Client: Which surface of this GFA family protein from Pseudomonadota does my nanobody cover?

The target is: MKIRHAACNCGRLRLSTHAEPTRISICHCLACQQRTGSAFGIQARFAEADVQVEGQSTEYLRIAESGDAVRYGFCPICGSTLFYRLLGVPGTISVPVGGFADPDFPAPTVSIYEEHRHRWLVLPDGIQHEY

The starting nanobody is: EVQLVESGGGLVQPGGSLRLSCAASDYDSDLYDNGWYRQAPGKGREFVAAINLDDRTGYADSVKGRFTISRDNSKNTVYLQMNSLRAEDTAVYYCAAYKRGTSSDDYWGQGTQVTVSS

Computed backbone of the complex, before any changes:
């Protein structure tokens, strides 16, 4: 059974899981762009019970114009967002894939909020597209 | 330490309304975001509504347009106005407080029962 480890840039905030993610998505929404400072976010969703988080995080409750509520958890020292929870999808935790620091991490299967996708960005063949 | 006490639950007919209150003590309203969750028998706890320090509000899809979260910081009280109640809204409702800037302590009330039946 493979154990996956994710950590913030400085290593103080970390998590581990034995489970495979239930969903891996590329999100083009502007909030994910702002959160990451990148053209998009990529996150893996897990059952919260399958993830052990260690260390101190700072948390921020973001409420989108749509009314969606998201709690970000990020390192108070280095600022890396290591996880977040969608309050409308209880019992789950989402992990930005970059926290695993593993180029062999499984590929995303869905791309969401593509109305905000940067025009130069080309996505993998076969990915499910949502606008 | 923050303590949260819910009130306002009860028995109501379908289509009716209730207003839940969550009184907070030992509480600096400038440090907390707030939420409501519910739990029906035999089911997991479900997100209902949240309000952040900027007074933006968010709702579960099942309650959008029917429920309204609000707060009165002068009274350290969070409200959930529930309109057009349905049988599936029957649950114990919990209020929550989330300290902004730390993950170590989320606070929960004891819950108040809401029963929607004819």

Consultant: It covers strands and nearby loops, including the target's hydrophobic Leu61, Ile63 and Leu87 and positively charged Arg71. All structures and binding effects here are computed, not measured. Numbering is sequential along each chain, and residues are the binder's unless I assign them to the target.

Client: What's the likely effect of glycine 58 to alanine, glycine 101 to asparagine and serine 103 to proline?

Consultant: A predicted loss in binding, with no reliable pose. Ser103 in CDR3 makes a backbone hydrogen bond with target Ser57. Proline might disrupt that, but any of the substitutions could be responsible.

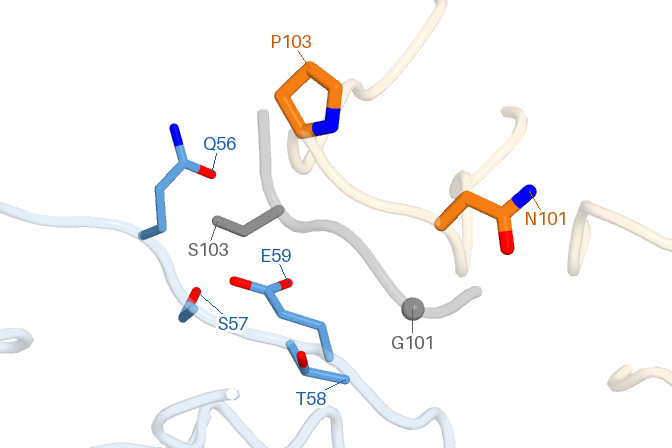
Serine 103 to proline and glycine 101 to asparagine, overlaid on the earlier pose, with old side chains gray, new ones orange and target Gln56 to Glu59 blue. The close-ups each come from a single predicted structure, whose polar contacts are dashed; the discussion ignores those that don't recur across predictions.

Client: Is the binder worse after alanine 50 to glycine?

Consultant: Yes, it's predicted to bind worse. Ala50 in CDR2 grazes target Leu61, Ile63, Ala69 and Leu87. The candidate's placement is uncertain, suggesting that this methyl group helps seat the hydrophobic patch.

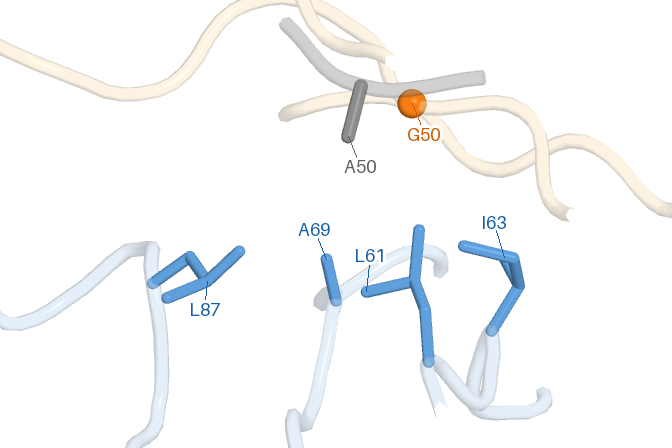
Alanine 50 to glycine, beside target Leu61, Ile63, Ala69 and Leu87.

Client: Any binding benefit from tyrosine 98 to isoleucine, arginine 100 to histidine and threonine 102 to valine?

Consultant: None, it's a predicted liability. Tyr98 rests against target Arg71, and Arg100 against target Tyr60. Without a dependable new pose, I can't assign blame.

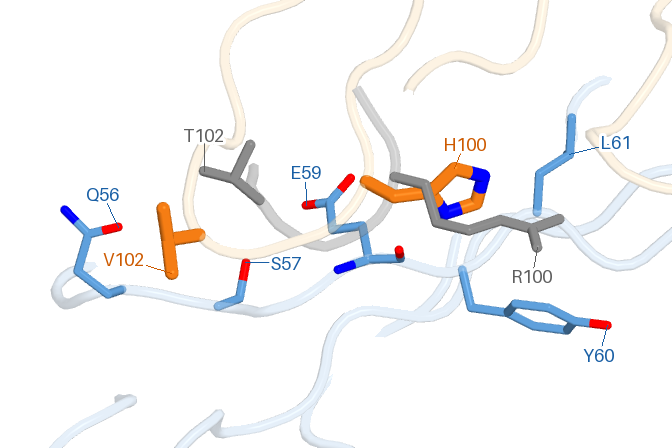
Threonine 102 to valine and arginine 100 to histidine, overlaid near target Gln56, Glu59 and Tyr60.

Client: What should I expect from leucine 31 to aspartate, asparagine 52 to isoleucine and serine 103 to alanine?

Consultant: Predicted binding is weaker, with no settled pose. Leu31 has no steady contact, but Asn52 and Ser103 hydrogen-bond to the target backbone at Leu61 and Ser57, respectively. Their nonpolar replacements lack side-chain hydrogen bonding, which may explain the loss.

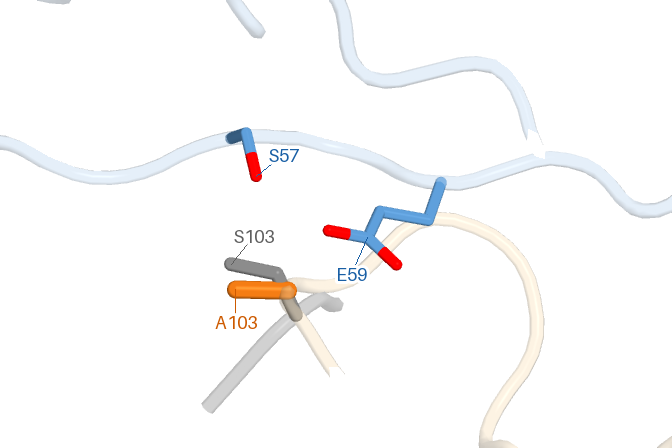
Serine 103 to alanine, overlaid near target Ser57 and Glu59.

Client: Does aspartate 33 to proline make a worse binder?

Consultant: Yes, modelled binding is worse. Asp33 in CDR1 lies against target Leu61. Proline may distort the backbone there, and the candidate can't be placed confidently.

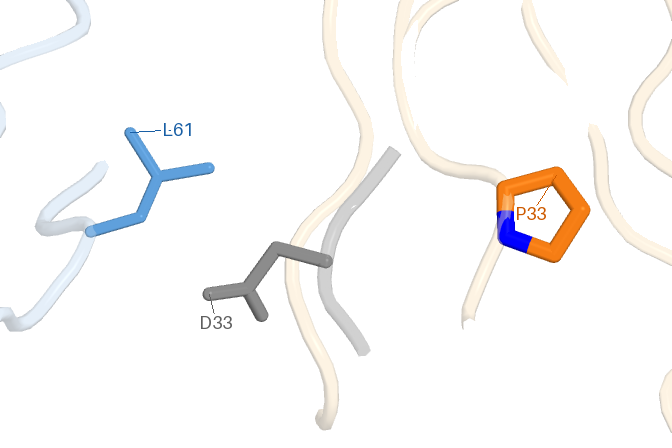
Aspartate 33 to proline, overlaid near target Leu61.

Client: Any benefit from tyrosine 98 to leucine?

Consultant: Yes, a large predicted benefit, making this the running best. Leucine keeps the contact with target Arg71, and its smaller size may let neighbors settle. Lys99 gains a backbone hydrogen bond to that arginine, framework Lys64 gains a salt bridge with target Asp68, and Phe47 trades target Gly88 for Ala69.

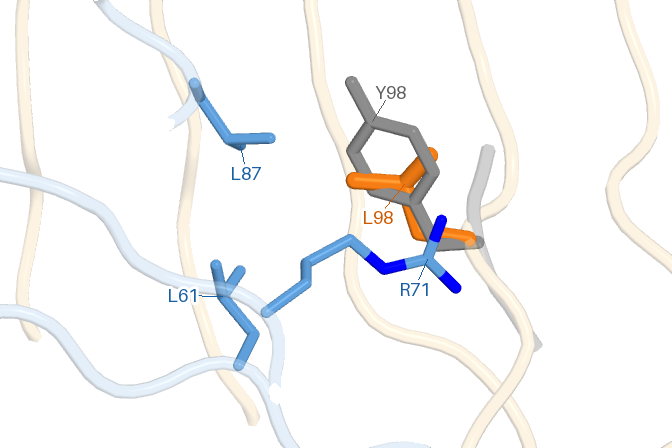
Tyrosine 98 to leucine, beside target Leu61, Arg71 and Leu87.

Client: What's the likely effect of leucine 98 to isoleucine?

Consultant: A predicted loss. Isoleucine still meets target Arg71, and Thr102 gains contact with target Gln56, so the contacts don't explain it. Branching nearer the backbone may fit less well.

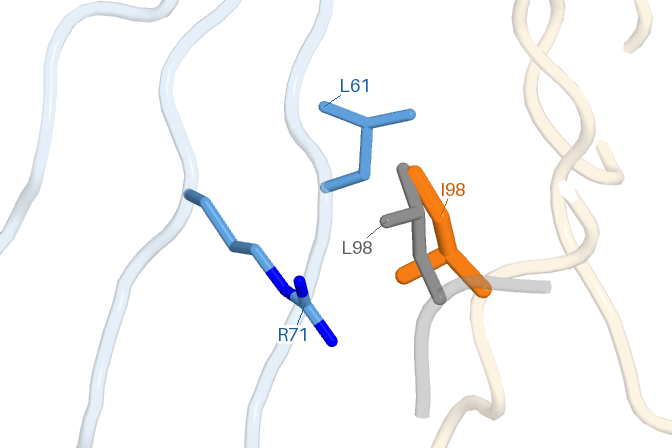
Leucine 98 to isoleucine, beside target Leu61 and Arg71.

Client: Is a candidate with tyrosine 59 to alanine, leucine 98 to isoleucine and arginine 100 to serine worse than the running best?

Consultant: Yes, it's expected to bind worse. The pose shifts, and backbone hydrogen bonds from Tyr59 to target Gly67 and from Lys99 to target Arg71 disappear. Ile98 only brushes target Asp68, while Ser100 skims a different patch.

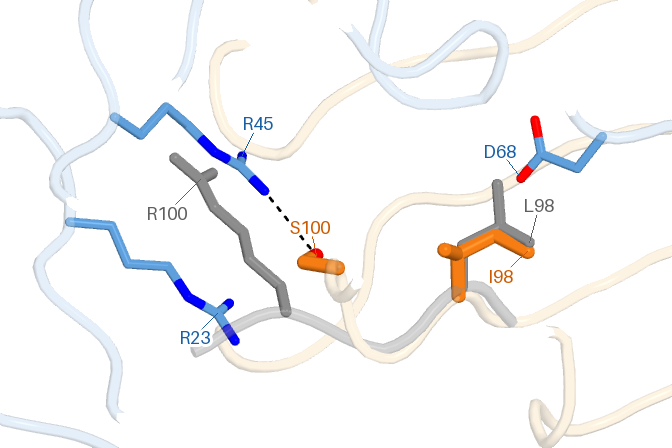
Arginine 100 to serine and leucine 98 to isoleucine, with the old binder overlaid on the new pose, near target Arg23, Arg45 and Asp68.

Client: Any benefit from leucine 31 to aspartate with threonine 57 to glycine?

Consultant: Yes, a predicted benefit, and both carry forward. Position 31 still has no steady contact. Gly57 grazes target Ile63 but no longer Gly67, which the binder's Lys64 now lies against. Trimming the threonine may make room, though neither substitution is isolated.

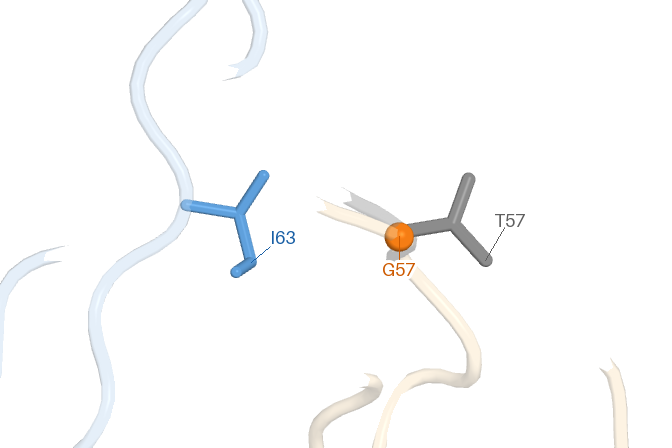
Threonine 57 to glycine, beside target Ile63.

Client: What's likely with aspartate 33 to glutamine and glycine 57 to serine?

Consultant: A large loss is expected. Gln33 still meets target Leu61. Ser57 brushes target Gly67, and Lys64 loses its contact there. That fits the crowding idea, although glutamine could also contribute.

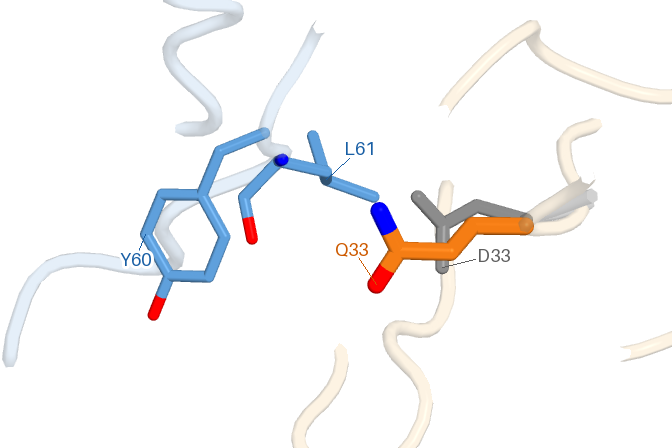
Aspartate 33 to glutamine, beside target Tyr60 and Leu61.

Client: Is binding worse after arginine 56 to glutamine, tyrosine 59 to phenylalanine and threonine 102 to serine?

Consultant: No, it's predicted to be better, and this becomes the running best. Gln56 stays against target Ile63 without arginine's hydrogen bond, while Asn52 trades contact there for a hydrogen bond to the backbone of target Leu61. Phe59 keeps the backbone pairing with target Gly67, which needs no hydroxyl, and Ser102 just grazes target Gln56. No single substitution can take the credit.

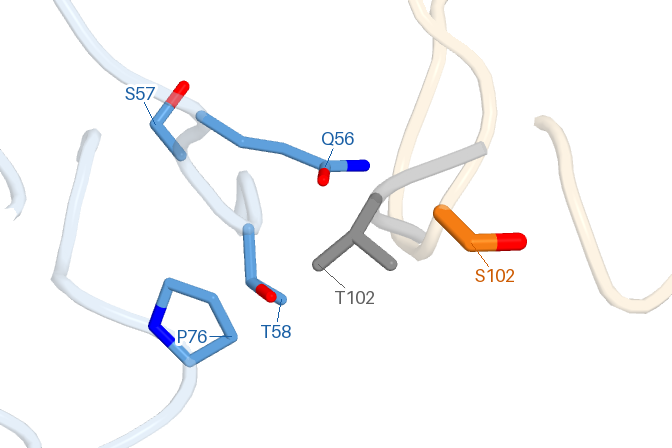
Threonine 102 to serine, beside target Gln56, Ser57, Thr58 and Pro76.

Client: Any benefit from asparagine 52 to tyrosine with leucine 98 to tyrosine?

Consultant: None, it's a major predicted liability, with no trustworthy pose. Bulky rings may cost Asn52's hydrogen bond to target Leu61 and undo leucine's fit against target Arg71.

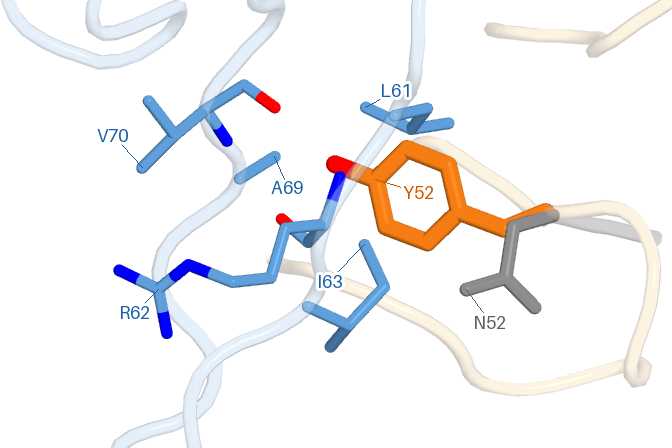
Asparagine 52 to tyrosine, overlaid near target Leu61, Ile63 and Ala69.

Client: What's the likely effect of aspartate 33 to valine, phenylalanine 59 to histidine and serine 102 to threonine?

Consultant: Computed binding is much weaker. The replaced residues meet target Leu61, Gly67 and, faintly, Gln56. The new pose is too uncertain to show which change matters.

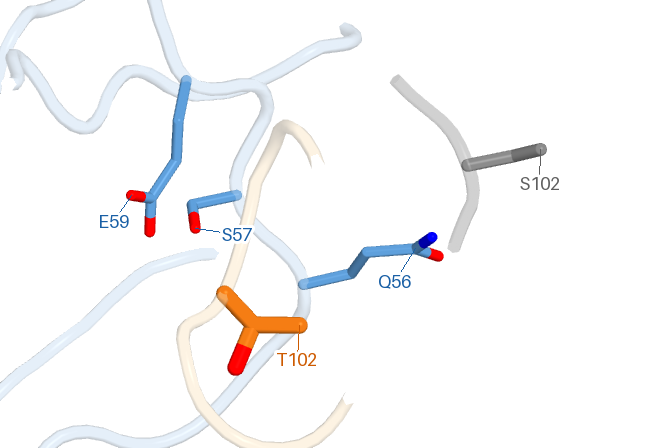
Serine 102 to threonine, overlaid near target Gln56, Ser57 and Glu59.

Client: Is the binder worse after glycine 58 to aspartate, leucine 98 to methionine and glycine 101 to leucine?

Consultant: Yes, far worse in the prediction, with no clear placement. Gly58 skims target Ile63 and Gly67, and Gly101 skims target Ser57 and Thr58. Added side chains may crowd those spots, and methionine may suit target Arg71 less well.

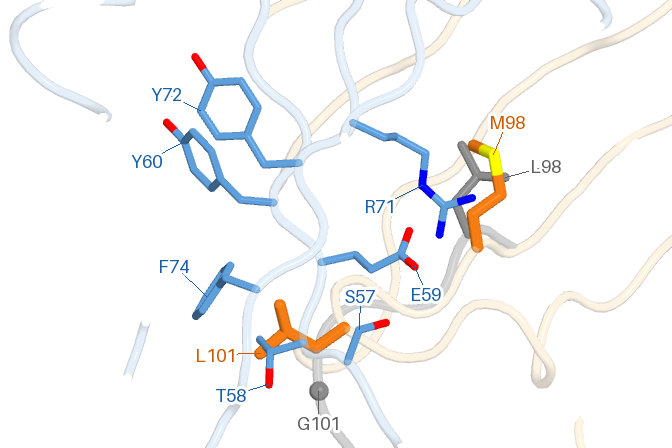
Leucine 98 to methionine and glycine 101 to leucine, overlaid near target Ser57, Thr58 and Arg71.

Client: Any benefit from arginine 100 to asparagine with aspartate 106 to threonine?

Consultant: None, the expected penalty is large. Position 100 loses its backbone pairing with target Glu59, and neutral threonine can't keep Asp106's salt bridge with target Arg71. Either loss could matter.

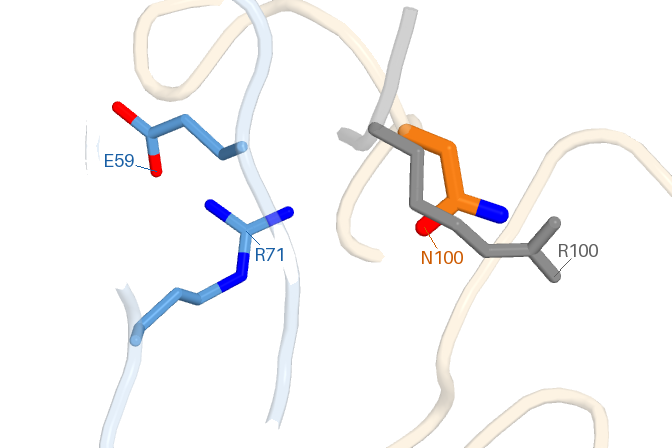
Arginine 100 to asparagine, beside target Glu59 and Arg71.

Client: What should I expect from glycine 57 to tyrosine and aspartate 106 to tyrosine?

Consultant: A steep drop in modelled binding, with no reliable pose. The charge that pairs with target Arg71 is gone, and a ring at 57 may crowd target Ile63.

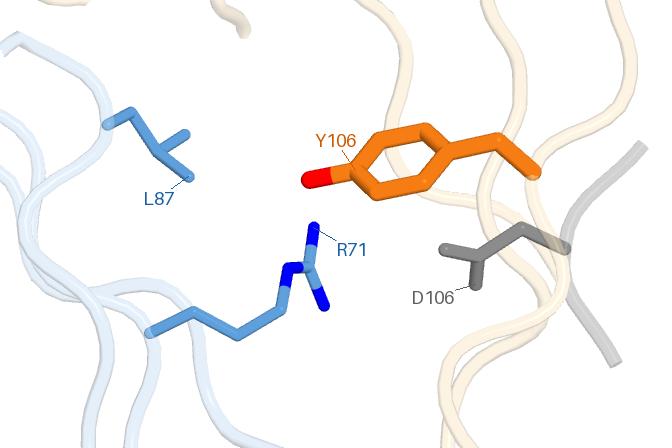
Aspartate 106 to tyrosine, beside target Arg71 and Leu87.

Client: Is binding worse after glycine 58 to asparagine and arginine 100 to lysine?

Consultant: Yes, it's predicted to be far worse. Lysine keeps the charge and could in principle keep the backbone pairing with target Glu59. I suspect crowding at 58, but the pose is too uncertain to tell.

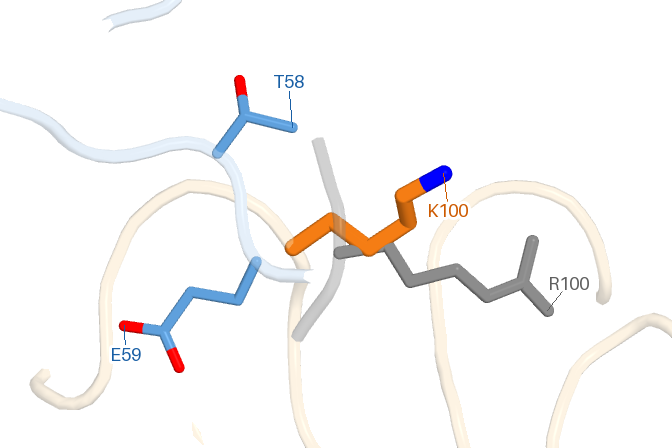
Arginine 100 to lysine, overlaid near target Thr58 and Glu59.

Client: Any benefit from glycine 58 to serine with lysine 99 to glutamine?

Consultant: None, it's a large predicted liability. Ser58 presses on target Ile63 and Ala69 and hydrogen-bonds to the target backbone at Gly67 and Ala69, but Phe59 loses its backbone pairing. Gln99 keeps the bond to target Arg71 while losing target Ser57 and Glu59. The new contacts apparently don't repay the losses.

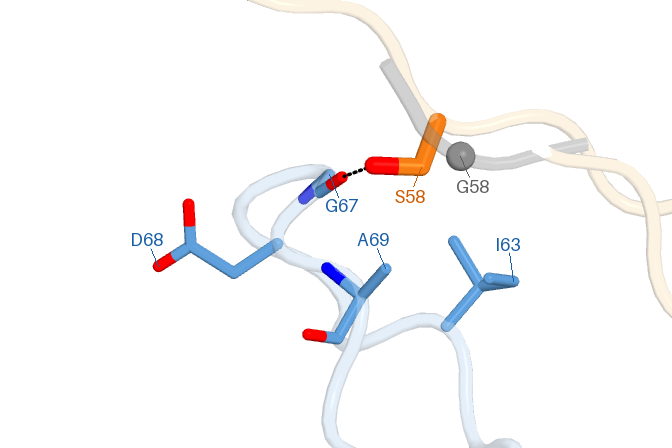
Glycine 58 to serine, beside target Ile63, Gly67, Asp68 and Ala69.

Client: Which candidate is best overall?

Consultant: The one carrying Asp31, Gln56, Gly57, Phe59, Leu98 and Ser102. Its predicted binding is far better than the starting nanobody's, with moderate confidence in the interface.

Its sequence is: EVQLVESGGGLVQPGGSLRLSCAASDYDSDDYDNGWYRQAPGKGREFVAAINLDDQGGFADSVKGRFTISRDNSKNTVYLQMNSLRAEDTAVYYCAALKRGSSSDDYWGQGTQVTVSS

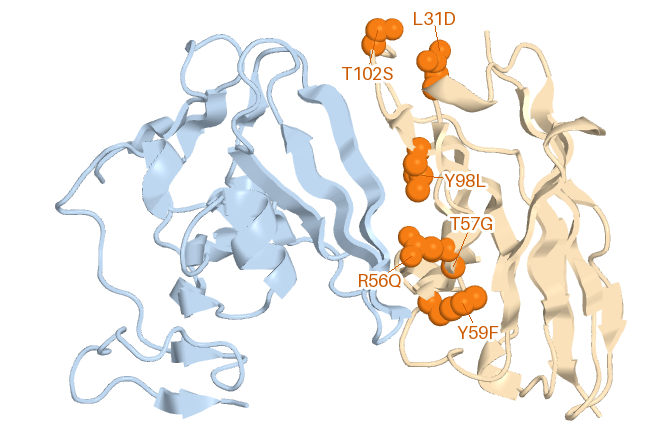
The final complex, with the target pale blue, the binder pale orange and side chains that differ from the start as orange spheres.

Client: So what does this target want from a binder?

Consultant: The predictions favor surrounding target Arg71 with leucine at 98, the clearest single gain, a negative charge at 106 and the backbone of Lys99. Around the target's hydrophobic patch, they favor aromatic Phe47, small Ala50, hydrogen-bonding Asn52 and retaining Asp33. Positive Lys64 complements target Asp68, while Phe59 and Arg100 pair with the target backbone at Gly67 and Glu59.

They disfavor tyrosine or isoleucine at 98, glycine at 50 and proline at 33. Adding side chains at Gly57, Gly58 or Gly101, or removing the charge at 106, also looks unfavorable, though that evidence comes only from combined substitutions.